Engineer: What is the target, and what are we starting from? The target is a peptidase S9 prolyl oligopeptidase catalytic domain-containing protein, possibly one domain of a longer chain.
Target sequence: MASTLRHVTFKNSHIDIAGDLRLPSDFSEVDKSHAALVLVTPGSSVKEQAGGIYAQRMVDKGFVTLVFDPSYQGQSGGEPRDLEDPWARTEDVRCAVDYLMTLKFVDEDRIGVLGICAGGGYAVNAALTEHRIKAVGTVVAVNIGRANRQNEASPDTGFQMLAAVGKQRTIEARGGAQHRVNWIPDSPEAAREAGIDDRDTLEAVDFYRTSRGYNKHSTNRMYFRSIAPMLGFDAFQ
Starting minibinder, 76 residues: SDEPDEDSNIQVLDPDFLRKQKEPTIRYEMEDPKTGKIYEVKIEVNKKTGKIKVKGHPRIKYKIKNGKLVIFLKKR

Backbone model:
């Protein structure tokens, strides 16, 4: 028997979260028959991309798996679109656990989380205050706030970024246009034209921006205001 | 001080779950993301006191945060 995929929806407050629930080939409706795993996606990624790949691998190992699009992103609700809000992403994990608790066949004593890239930080942070999560694993984890602070060229770079956010917020409050930036170059060609030689960036572009891993629900954009909460986030708070 | 190496794979475990296991030692493998080398993590639970020790990689560290066992590799 093959694993099965169900498209599900659960709430984070007023936001509908679009999720992919996978049931293993040995699925049983018997109460508490299955361990479950929540997967937390990389930045800019949607549930069909890296998170979906890991979710499928883990369901093939017998887990019930749940991967979802974050608040403000992909097929999940919320405005403004493409906002990367670490606190909302952390709460999304708790809400995914809430949803799993409505499933009689899920064993509440065997709930884990797998965080991927930036999702690793959100997974760890959620688990520090969420006792229903029994274990967290991470793959190529990134603490978004710490990574941003460590990538500053000088002490003044963080101030300049926050000043630019403030200016953009004023523009929008006065009726001006929203601003979004790319997570990664739009294509391998764009990366080459920009002189990008960072291996991790080039590998991400090759996967997410080509037929290997492209998904139409992924915009490759981040709403510019995201910079402020990203700079303030610490996974180990 | 022992700051986490944020490039390492971090684990958060419920200590009560660990204490409920029959075996006093839990073992598993991890990959060091900087070197690609596999290392073993050993979690030892004292069945009389409930005290938990974590061993493995030379830079392995662990702490209790909000009642959770956090396992990581410290920064170089």
């Amino acid at each position: 028997m093959a694993s099965t995929l169900r498209h599900v929806t659960f709430k984070n407050s007023h936001i509908d979260i679009a999720g992919d629930l996978r049931l293993p080939s040995d699925f049983s409706e018997v109460d508490k028959s299955h361990a479950a795993l929540v997967l937390v996606t990389p930045g800019s990624s949607v549930k069909e991309q890296a998170g979906g790949i890991y979710a499928q691998r883990m369901v093939d190992k017998g887990f019930v798996t749940l991967v979802f699009d974050p608040s403000y992103q992909g097929q999940s609700g919320g405005e403004p679109r493409d906002l990367e809000d670490p606190w909302a992403r952390t709460e999304d994990v708790r809400c995914a656990v809430d949803y799993l608790m409505t499933l009689k066949f899920v064993d509440e004593d065997r709930i884990g989380v797998l965080g991927i890239c930036a999702g690793g930080g959100y997974a760890v942070n959620a688990a520090l205050t969420e006792h229903r999560i029994k274990a967290v694993g991470t793959v190529v984890a990134v603490n978004i706030g710490r990574a941003n602070r460590q990538n500053e060229a000088s002490p003044d770079t963080g101030f300049q970024m926050l000043a630019a956010v403030g200016k953009q917020r004023t523009i929008e409050a006065r009726g001006g246009a929203q601003h979004r930036v790319n997570w990664i170059p739009d294509s391998p060609e764009a990366a080459r034209e920009a002189g990008i030689d960072d291996r991790d960036t080039l590998e991400a572009v090759d996967f997410y921006r080509t037929s290997r891993g492209y998904n139409k629900h992924s915009t490759n954009r981040m709403y510019f205001r995201s910079i402020a909460p990203m700079l303030g986030f610490d996974a180990f708070q | 001080s022992d700051e986490p190496d944020e490039d390492s794979n971090i684990q958060v475990l419920d200590p009560d779950f660990l204490r409920k296991q029959k075996e006093p030692t839990i073992r598993y493998e991890m990959e060091d993301p900087k070197t690609g080398k596999i290392y073993e993590v050993k979690i030892e639970v004292n069945k009389k006191t409930g005290k938990i020790k974590v061993k493995g990689h030379p830079r392995i560290k662990y702490k209790i945060k909000n009642g959770k066992l956090v396992i990581f590799l410290k920064k170089r």

Analyst: The structures and binding outcomes here are all computed from modelled interfaces; none has been measured, and whether any design really binds is unknown. In the starting model, the binder's first strand runs against a target strand, with binder Val12 and target Val136 joined backbone to backbone. Just before it, binder Ile10 packs on target Val124 and Phe236. Just after it, binder Asp14 forms a salt bridge with target Lys134. Further along the chain, binder Asn66 and Lys68 reach backbone groups around target Ala127 to Ile133. Near the front, binder Glu6 lies against target Arg146.

Engineer: Take Glu6 to Tyr with Phe17 to Trp. Is that variant a stronger binder than the parent?

Analyst: No, the prediction makes it equivalent, so the starting design stays the parent. Glu6 packs on target Arg146, whereas Tyr6 only grazes Phe236. Trp17 does more than Phe17, which just touches Asp109: its side chain hydrogen-bonds to the Asp109 backbone and it packs on Lys134. Perhaps the gain at 17 offsets the loss at 6, but the pair can't be separated here.

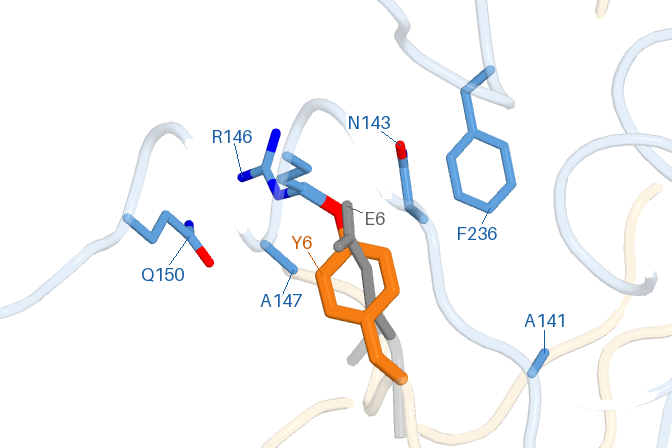
Close-up of Glu6 to Tyr, with the old side chain gray, the new one orange, and target residues Ala141, Asn143, Arg146, Ala147, Gln150 and Phe236 blue. Here and below, any dashes link polar atoms that lie close in one sampled model; the text follows the consensus of the predictions, so the two can differ.

Engineer: Next, Ser8 to Ile with Ile10 to Glu. Relative to the parent, is this variant tighter or looser?

Analyst: Looser, and by a large margin in the prediction; the parent is unchanged. Ile10 packs on target Val124 and Phe236, and its backbone hydrogen-bonds to Thr138. Ser8 has only slight contact with Thr138 and Ala141. With both mutations, the model finds no dependable placement for the binder. A charged Glu is probably a poor replacement for Ile beside Val124 and Phe236, though Ser8 to Ile may contribute.

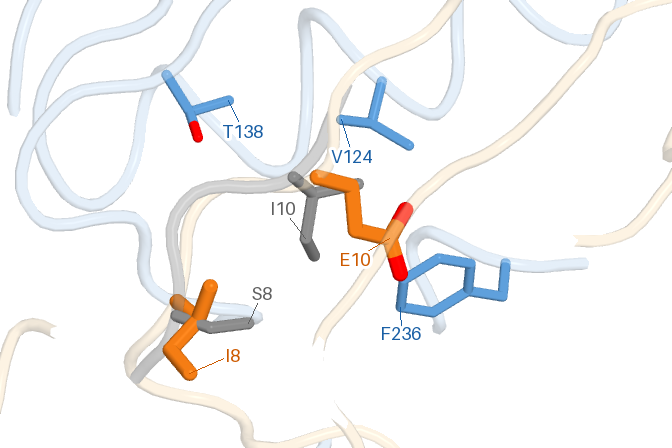
Close-up of Ser8 to Ile and Ile10 to Glu, laid onto the earlier design's pose, with target Val124, Thr138 and Phe236.

Engineer: What happens to binding with Lys68 to Thr and Lys75 to Ser?

Analyst: It likely goes down, a long way, and the parent stays. Lys68 is a busy residue: its side chain hydrogen-bonds to the backbone of target Ala127, Glu130 and Ile133, and it packs on Leu128 and His131. Lys75 merely touches Gln150. The variant has no reliable modelled pose. Thr is shorter and uncharged, so it probably can't cover Lys68's reach, but the two mutations came together.

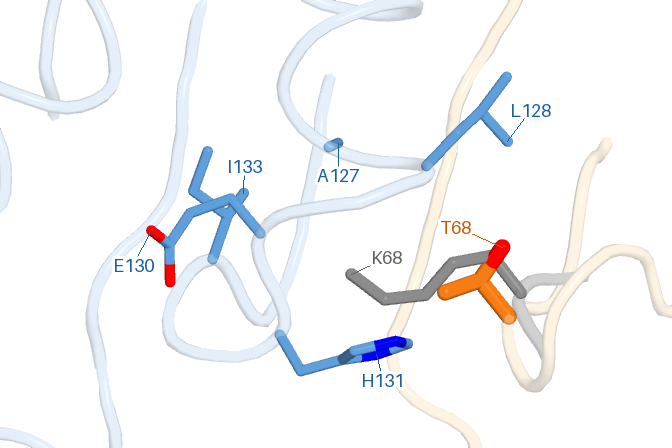
Close-up of Lys68 to Thr, with target Ala127, Leu128, Glu130, His131 and Ile133.

Engineer: Now four at once: Glu6 to Pro, Asp7 to Asn, Gln11 to Phe and Asp14 to Thr. Would I regret ordering that, binding-wise?

Analyst: No, the prediction is a large improvement, and this variant becomes the parent. Pro6 packs on target Arg146, Ala147 and Gln150 and pairs backbone to backbone with Asn143, where Glu6 had only Arg146. Asn7 makes slight contact with Ala141 and Val142, where Asp7 had nothing steady. Phe11 packs on Gly137, which Gln11 did not. Thr14 gives up Asp14's salt bridge with Lys134 but adds a side-chain hydrogen bond to that residue's backbone. Some packing by Val12 and Leu13 is lost. More nonpolar surface at 6 and 11 may help, but no single mutation can claim the credit.

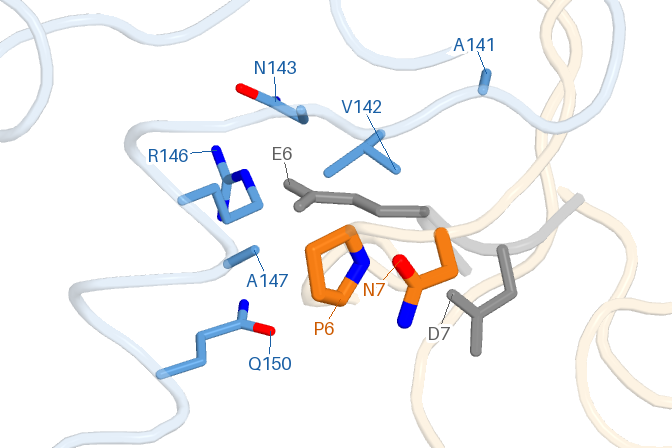
Close-up of Glu6 to Pro and Asp7 to Asn, with target Ala141, Val142, Asn143, Arg146, Ala147 and Gln150.

Engineer: From that new parent, what happens to binding if we go with Asp16 to Glu and Asn66 to Val?

Analyst: It gets much weaker, according to the prediction, so the parent holds. Asp16 has a salt bridge with target Lys134, and the Asn66 side chain hydrogen-bonds to the backbone of Leu128. The variant's pose is too uncertain to show what replaces them. Glu keeps the negative charge, while Val cannot make Asn's side-chain hydrogen bond, so 66 is the likelier weak point; that remains a guess.

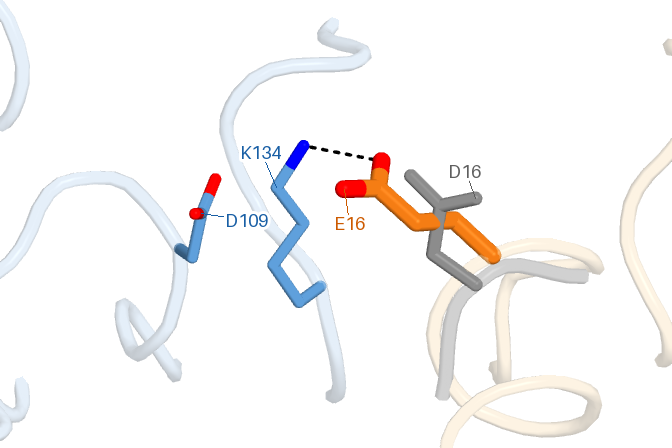
Close-up of Asp16 to Glu, with target Asp109 and Lys134.

Engineer: Glu3 to Tyr and Asp5 to Pro. Is this a stronger binder than the parent?

Analyst: No, much weaker by prediction, and the parent stands. Glu3 forms a salt bridge with target Arg146 and both packs on and hydrogen-bonds to Gln150. Asp5 has no steady contact. The model can't place the variant with confidence. Tyr gives up the negative charge facing Arg146, which probably hurts, but the contacts can't rule out an effect from Pro5.

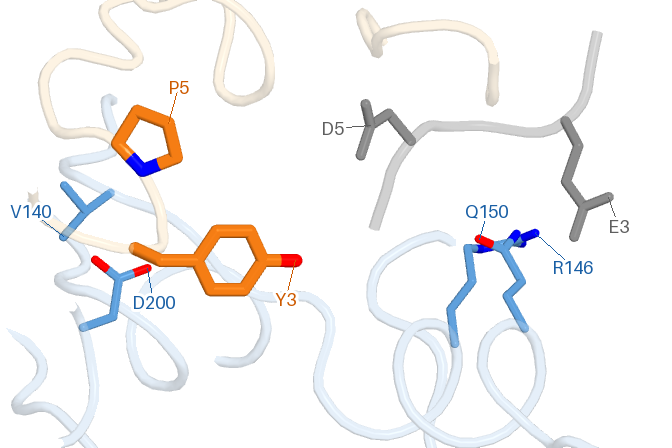
Close-up of Glu3 to Tyr and Asp5 to Pro, laid onto the earlier design's pose, with target Val140, Arg146, Gln150 and Asp200.

Engineer: Then Glu3 to Arg, Glu31 to Ala, Lys65 to Pro and Lys75 to Ala. Tighter or looser than the parent?

Analyst: Looser, again by a large predicted margin, with no change of parent. Glu3 has the same contacts as before. Lys65 packs on target Leu128, and its side chain hydrogen-bonds to the Phe236 backbone. Lys75 only touches Gln150, and Glu31 has no steady contact. No trustworthy interface is modelled for the variant. Arg3 would set positive charge against Arg146, a plausible part of the problem, but four mutations are mixed together.

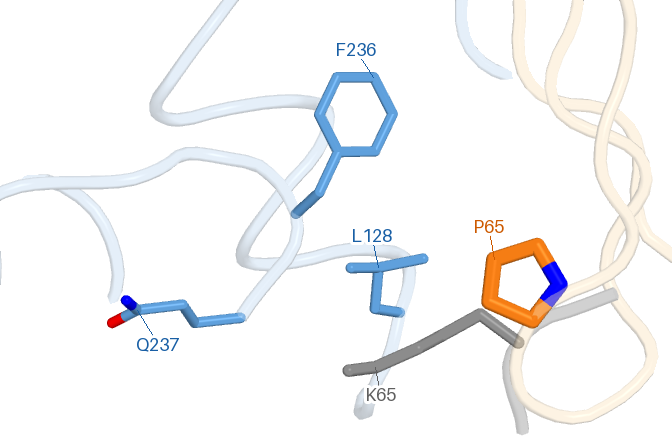
Close-up of Lys65 to Pro, with target Leu128, Phe236 and Gln237.

Engineer: Phe17 to Trp returns, this time with Tyr28 to Leu. What happens to binding?

Analyst: It likely goes up, and this variant becomes the parent. Phe17 packs on target Ala135; Trp17 packs on both Ala135 and Lys134. Residue 28 has no steady target contact before or after. Elsewhere, Asn9 loses its hydrogen bonds to Thr138, Val140 and Ala141, while Leu13 regains packing on Ala135. Trp's larger aromatic surface may help, yet the same swap alongside Glu6 to Tyr brought no overall gain, so the credit stays shared.

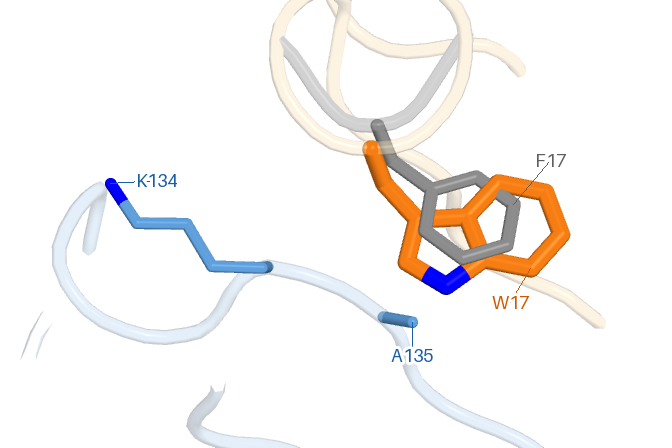
Close-up of Phe17 to Trp, with target Lys134 and Ala135.

Engineer: With Trp17 and Leu28 in the parent, consider Leu13 to Phe plus Lys68 to Glu. Is that one I'd regret ordering?

Analyst: Probably; predicted binding gets much worse, and the parent is kept. Leu13 packs on target Ala135. Lys68 hydrogen-bonds through its side chain to His131 and to the backbone of Ala127 and Leu128. The variant has no pose worth reading contacts from. Glu68 reverses the charge close to target Glu130, a likely source of trouble, though Phe13 can't be cleared.

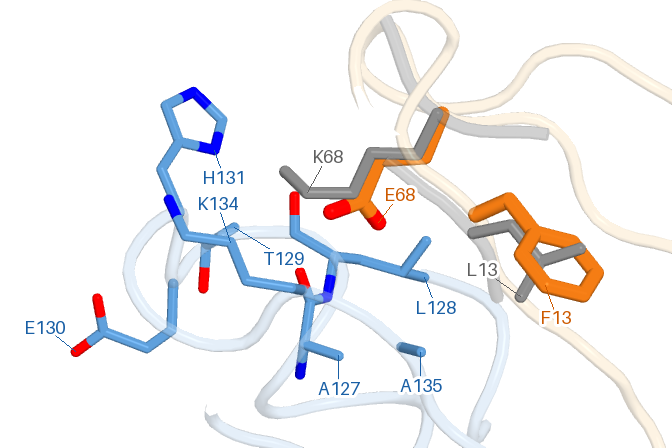
Close-up of Leu13 to Phe and Lys68 to Glu, laid onto the earlier design's pose, with target Ala127, Leu128, Thr129, Glu130, His131, Lys134 and Ala135.

Engineer: A single mutation now: Thr14 to Asp. What happens to binding if we go with it?

Analyst: It gets weaker in the prediction, so Thr14 stays in the parent. Both residues pair backbone to backbone with target Lys134 and pack on it, but only Thr14 adds a side-chain hydrogen bond to the Lys134 backbone. That lost bond may explain the drop. Trp17 also stops packing on Ala135, although it gains a hydrogen bond to the Asp109 backbone.

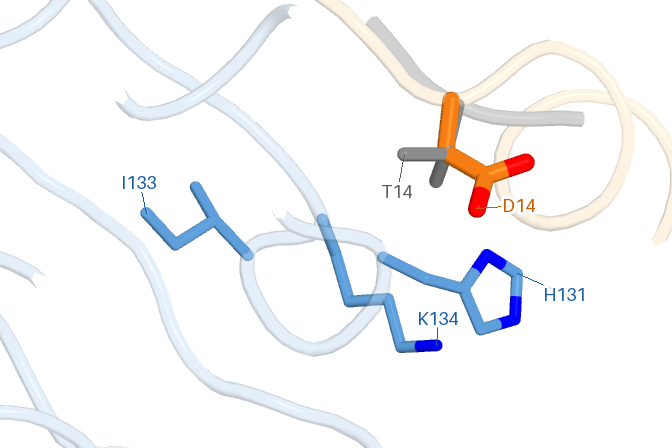
Close-up of Thr14 to Asp, with target His131, Ile133 and Lys134.

Engineer: And that same Thr14 to Asp combined with Asn7 to Thr, Phe11 to Leu and Asn66 to Gly? Is it stronger than the parent?

Analyst: No, far weaker by prediction; the parent remains. This time the model does place the binder, but with thinner contacts. Asn7 packs on target Val140, while Thr7 just brushes it and Ala141. Phe11's packing on Gly137 gives way to a light touch on Val136. Asp14 barely meets Lys134, and Gly66 loses Asn66's hydrogen bond to the Leu128 backbone. Trp17's packing goes too. New contacts from Glu3 and Asn9 don't appear to compensate. Gly has no side chain to replace Asn's, one likely loss among several.

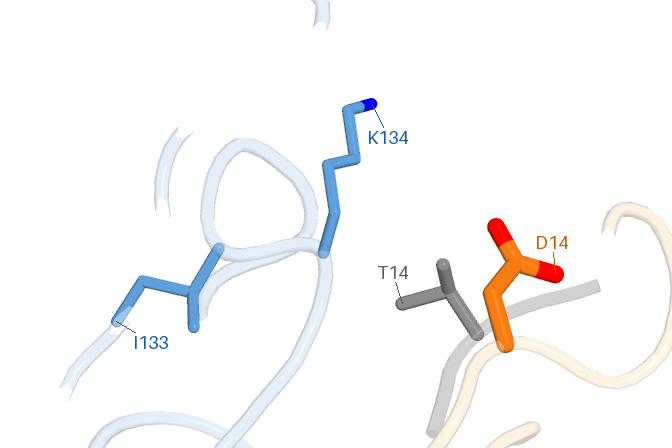
Close-up of Thr14 to Asp in the four-mutation variant, with target Ile133 and Lys134.

Engineer: Ile10 to Val, Phe11 to Leu, Val12 to Ala and Lys20 to Tyr. Relative to the parent, tighter or looser?

Analyst: Looser, with a large predicted drop, so nothing carries forward. Ile10 packs on target Val124 and Phe236, Phe11 on Gly137, and Val12 on Val124 and Val136. Lys20 only touches Asp109. The model loses any firm placement. Three neighboring nonpolar side chains shrink together, which probably leaves less surface for packing, but their shares and Tyr20's can't be separated.

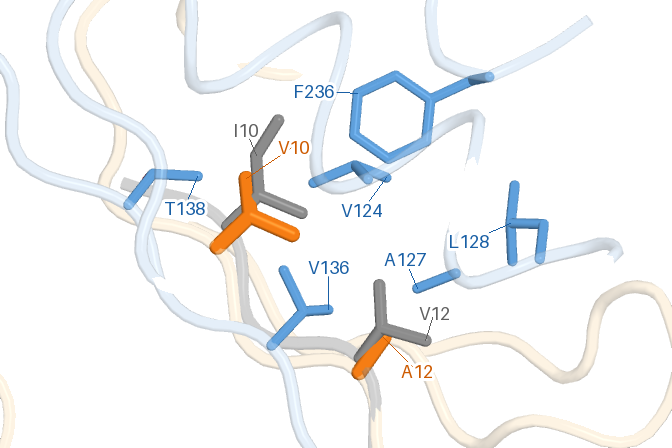
Close-up of Ile10 to Val and Val12 to Ala, with target Val124, Ala127, Leu128, Val136, Thr138 and Phe236.

Engineer: What happens to binding with Phe72 to Tyr alone?

Analyst: It likely stays put, and the parent is retained. Phe72 packs on target Phe236, and so does Tyr72. Both are aromatic, which probably explains the tie; the added hydroxyl gains no listed contact.

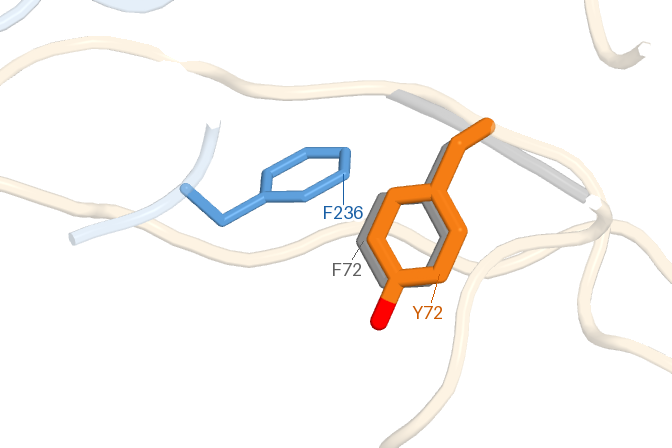
Close-up of Phe72 to Tyr, with target Phe236.

Engineer: Leu13 to Arg, also alone. Would I regret ordering it?

Analyst: Probably; predicted binding falls sharply, and Leu13 stays. Leu13 packs on target Ala135, whereas the Arg13 variant has no dependable pose. A charged side chain likely suits this nonpolar contact badly. Here the loss belongs to one mutation.

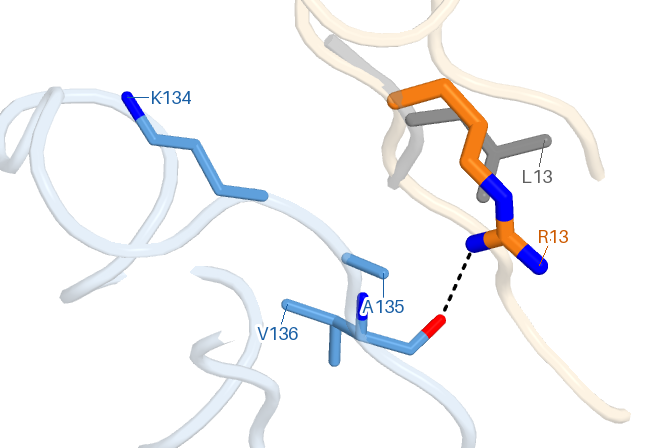
Close-up of Leu13 to Arg, with target Lys134, Ala135 and Val136.

Engineer: What happens to binding if we go with Asn7 to Tyr?

Analyst: It improves in the prediction, and the variant becomes the parent. Asn7 packs on target Val140. Tyr7 instead packs on Val142 and Ala147 and hydrogen-bonds to Asn151. Ile10 loses a backbone-to-backbone bond with Thr138, evidently an affordable cost. Tyr probably works because it offers both an aromatic surface and a polar group, and as the only mutation it earns the credit.

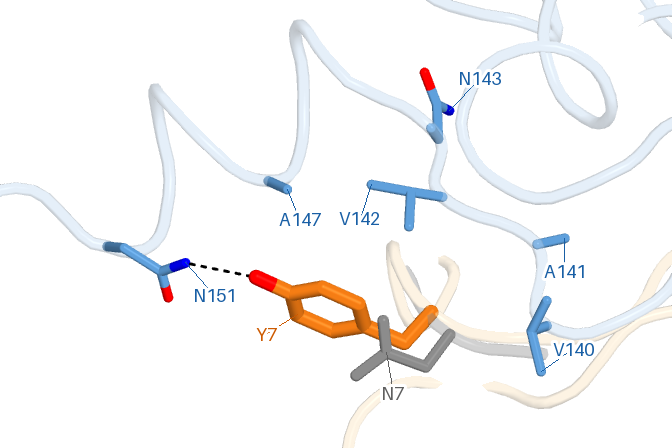
Close-up of Asn7 to Tyr, with target Val140, Ala141, Val142, Asn143, Ala147 and Asn151.

Engineer: With Tyr7 in the parent, try Tyr7 to Leu, Val12 to Gln, Lys63 to Val and Lys68 to Phe. Is the variant stronger?

Analyst: No, much weaker by prediction, and the parent keeps Tyr7. At stake are Tyr7's contacts with target Val142, Ala147 and Asn151, Val12's packing on Val124 and Val136, and Lys68's side-chain hydrogen bond to the Ala127 backbone. Lys63 only touches Phe236. No settled pose emerges. Leu7 and Phe68 cannot make the side-chain hydrogen bonds of the residues they replace, a probable handicap, but the blame is shared.

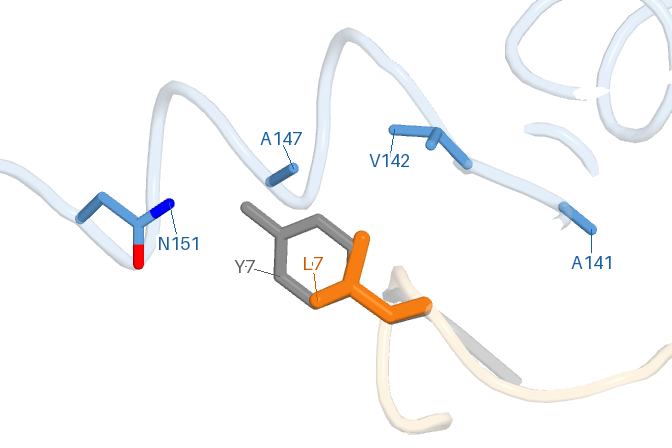
Close-up of Tyr7 to Leu, laid onto the earlier design's pose, with target Ala141, Val142, Ala147 and Asn151.

Engineer: Thr14 to Asp again, now beside Tyr7. Tighter or looser than the parent?

Analyst: Looser, by prediction, so the parent keeps Thr14. As before, Asp14 holds the backbone pairing and packing with target Lys134 but lacks Thr14's side-chain hydrogen bond to its backbone, the likely reason. Trp17 loses its packing on Ala135. Lys68 gains hydrogen bonds to the backbone of Glu130 and Ile133, which don't seem to make up the difference.

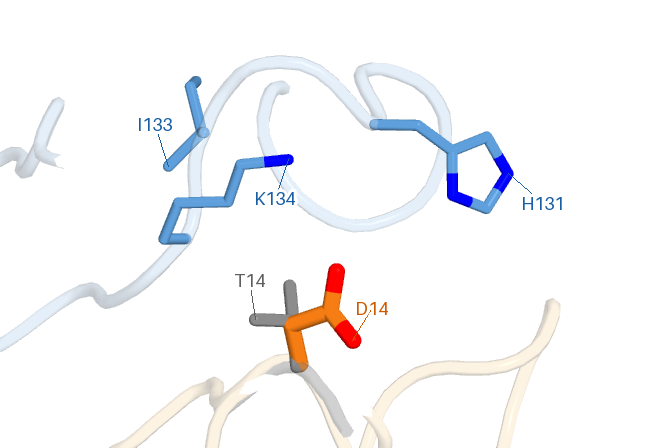
Close-up of Thr14 to Asp beside Tyr7, with target His131, Ile133 and Lys134.

Engineer: Which design is the overall best, then?

Analyst: The parent with Tyr7, predicted to bind far more strongly than the starting design. It carries Pro6, Tyr7, Phe11, Thr14, Trp17 and Leu28.
Final sequence: SDEPDPYSNIFVLTPDWLRKQKEPTIRLEMEDPKTGKIYEVKIEVNKKTGKIKVKGHPRIKYKIKNGKLVIFLKKR

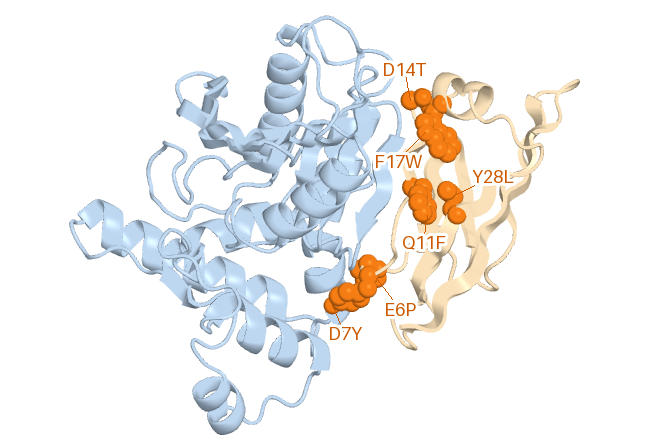
The whole final complex, target pale blue and binder pale orange, with side chains that differ from the start as orange spheres.

Engineer: What does this target want from a binder?

Analyst: The predictions favor a nonpolar first strand. Leu13 against target Ala135 is the clearest case, since Arg alone is ruinous there. Ile10 and Val12, facing Val124, Val136 and Phe236, look best kept nonpolar and full-sized, though their replacements were always tested in groups. Phe11 and Pro6 arrived in a successful group, so their separate worth is unproven.

At 7, an aromatic side chain that can also hydrogen-bond is favored, reaching Val142, Ala147 and Asn151. At 14, Thr beats Asp in both single-mutation comparisons, so negative charge near Lys134 is not automatically better. Trp17 is promising but never isolated.

On the other side of the interface, keep Lys68: Thr, Glu and Phe all appear in variants that fare much worse, though never alone. Asn66, which hydrogen-bonds to the Leu128 backbone, and Glu3, which faces Arg146, deserve similar caution. At 72, Phe and Tyr serve equally well against Phe236.

Above all, avoid charge against the nonpolar strand, and avoid trading away side chains that reach the target's backbone.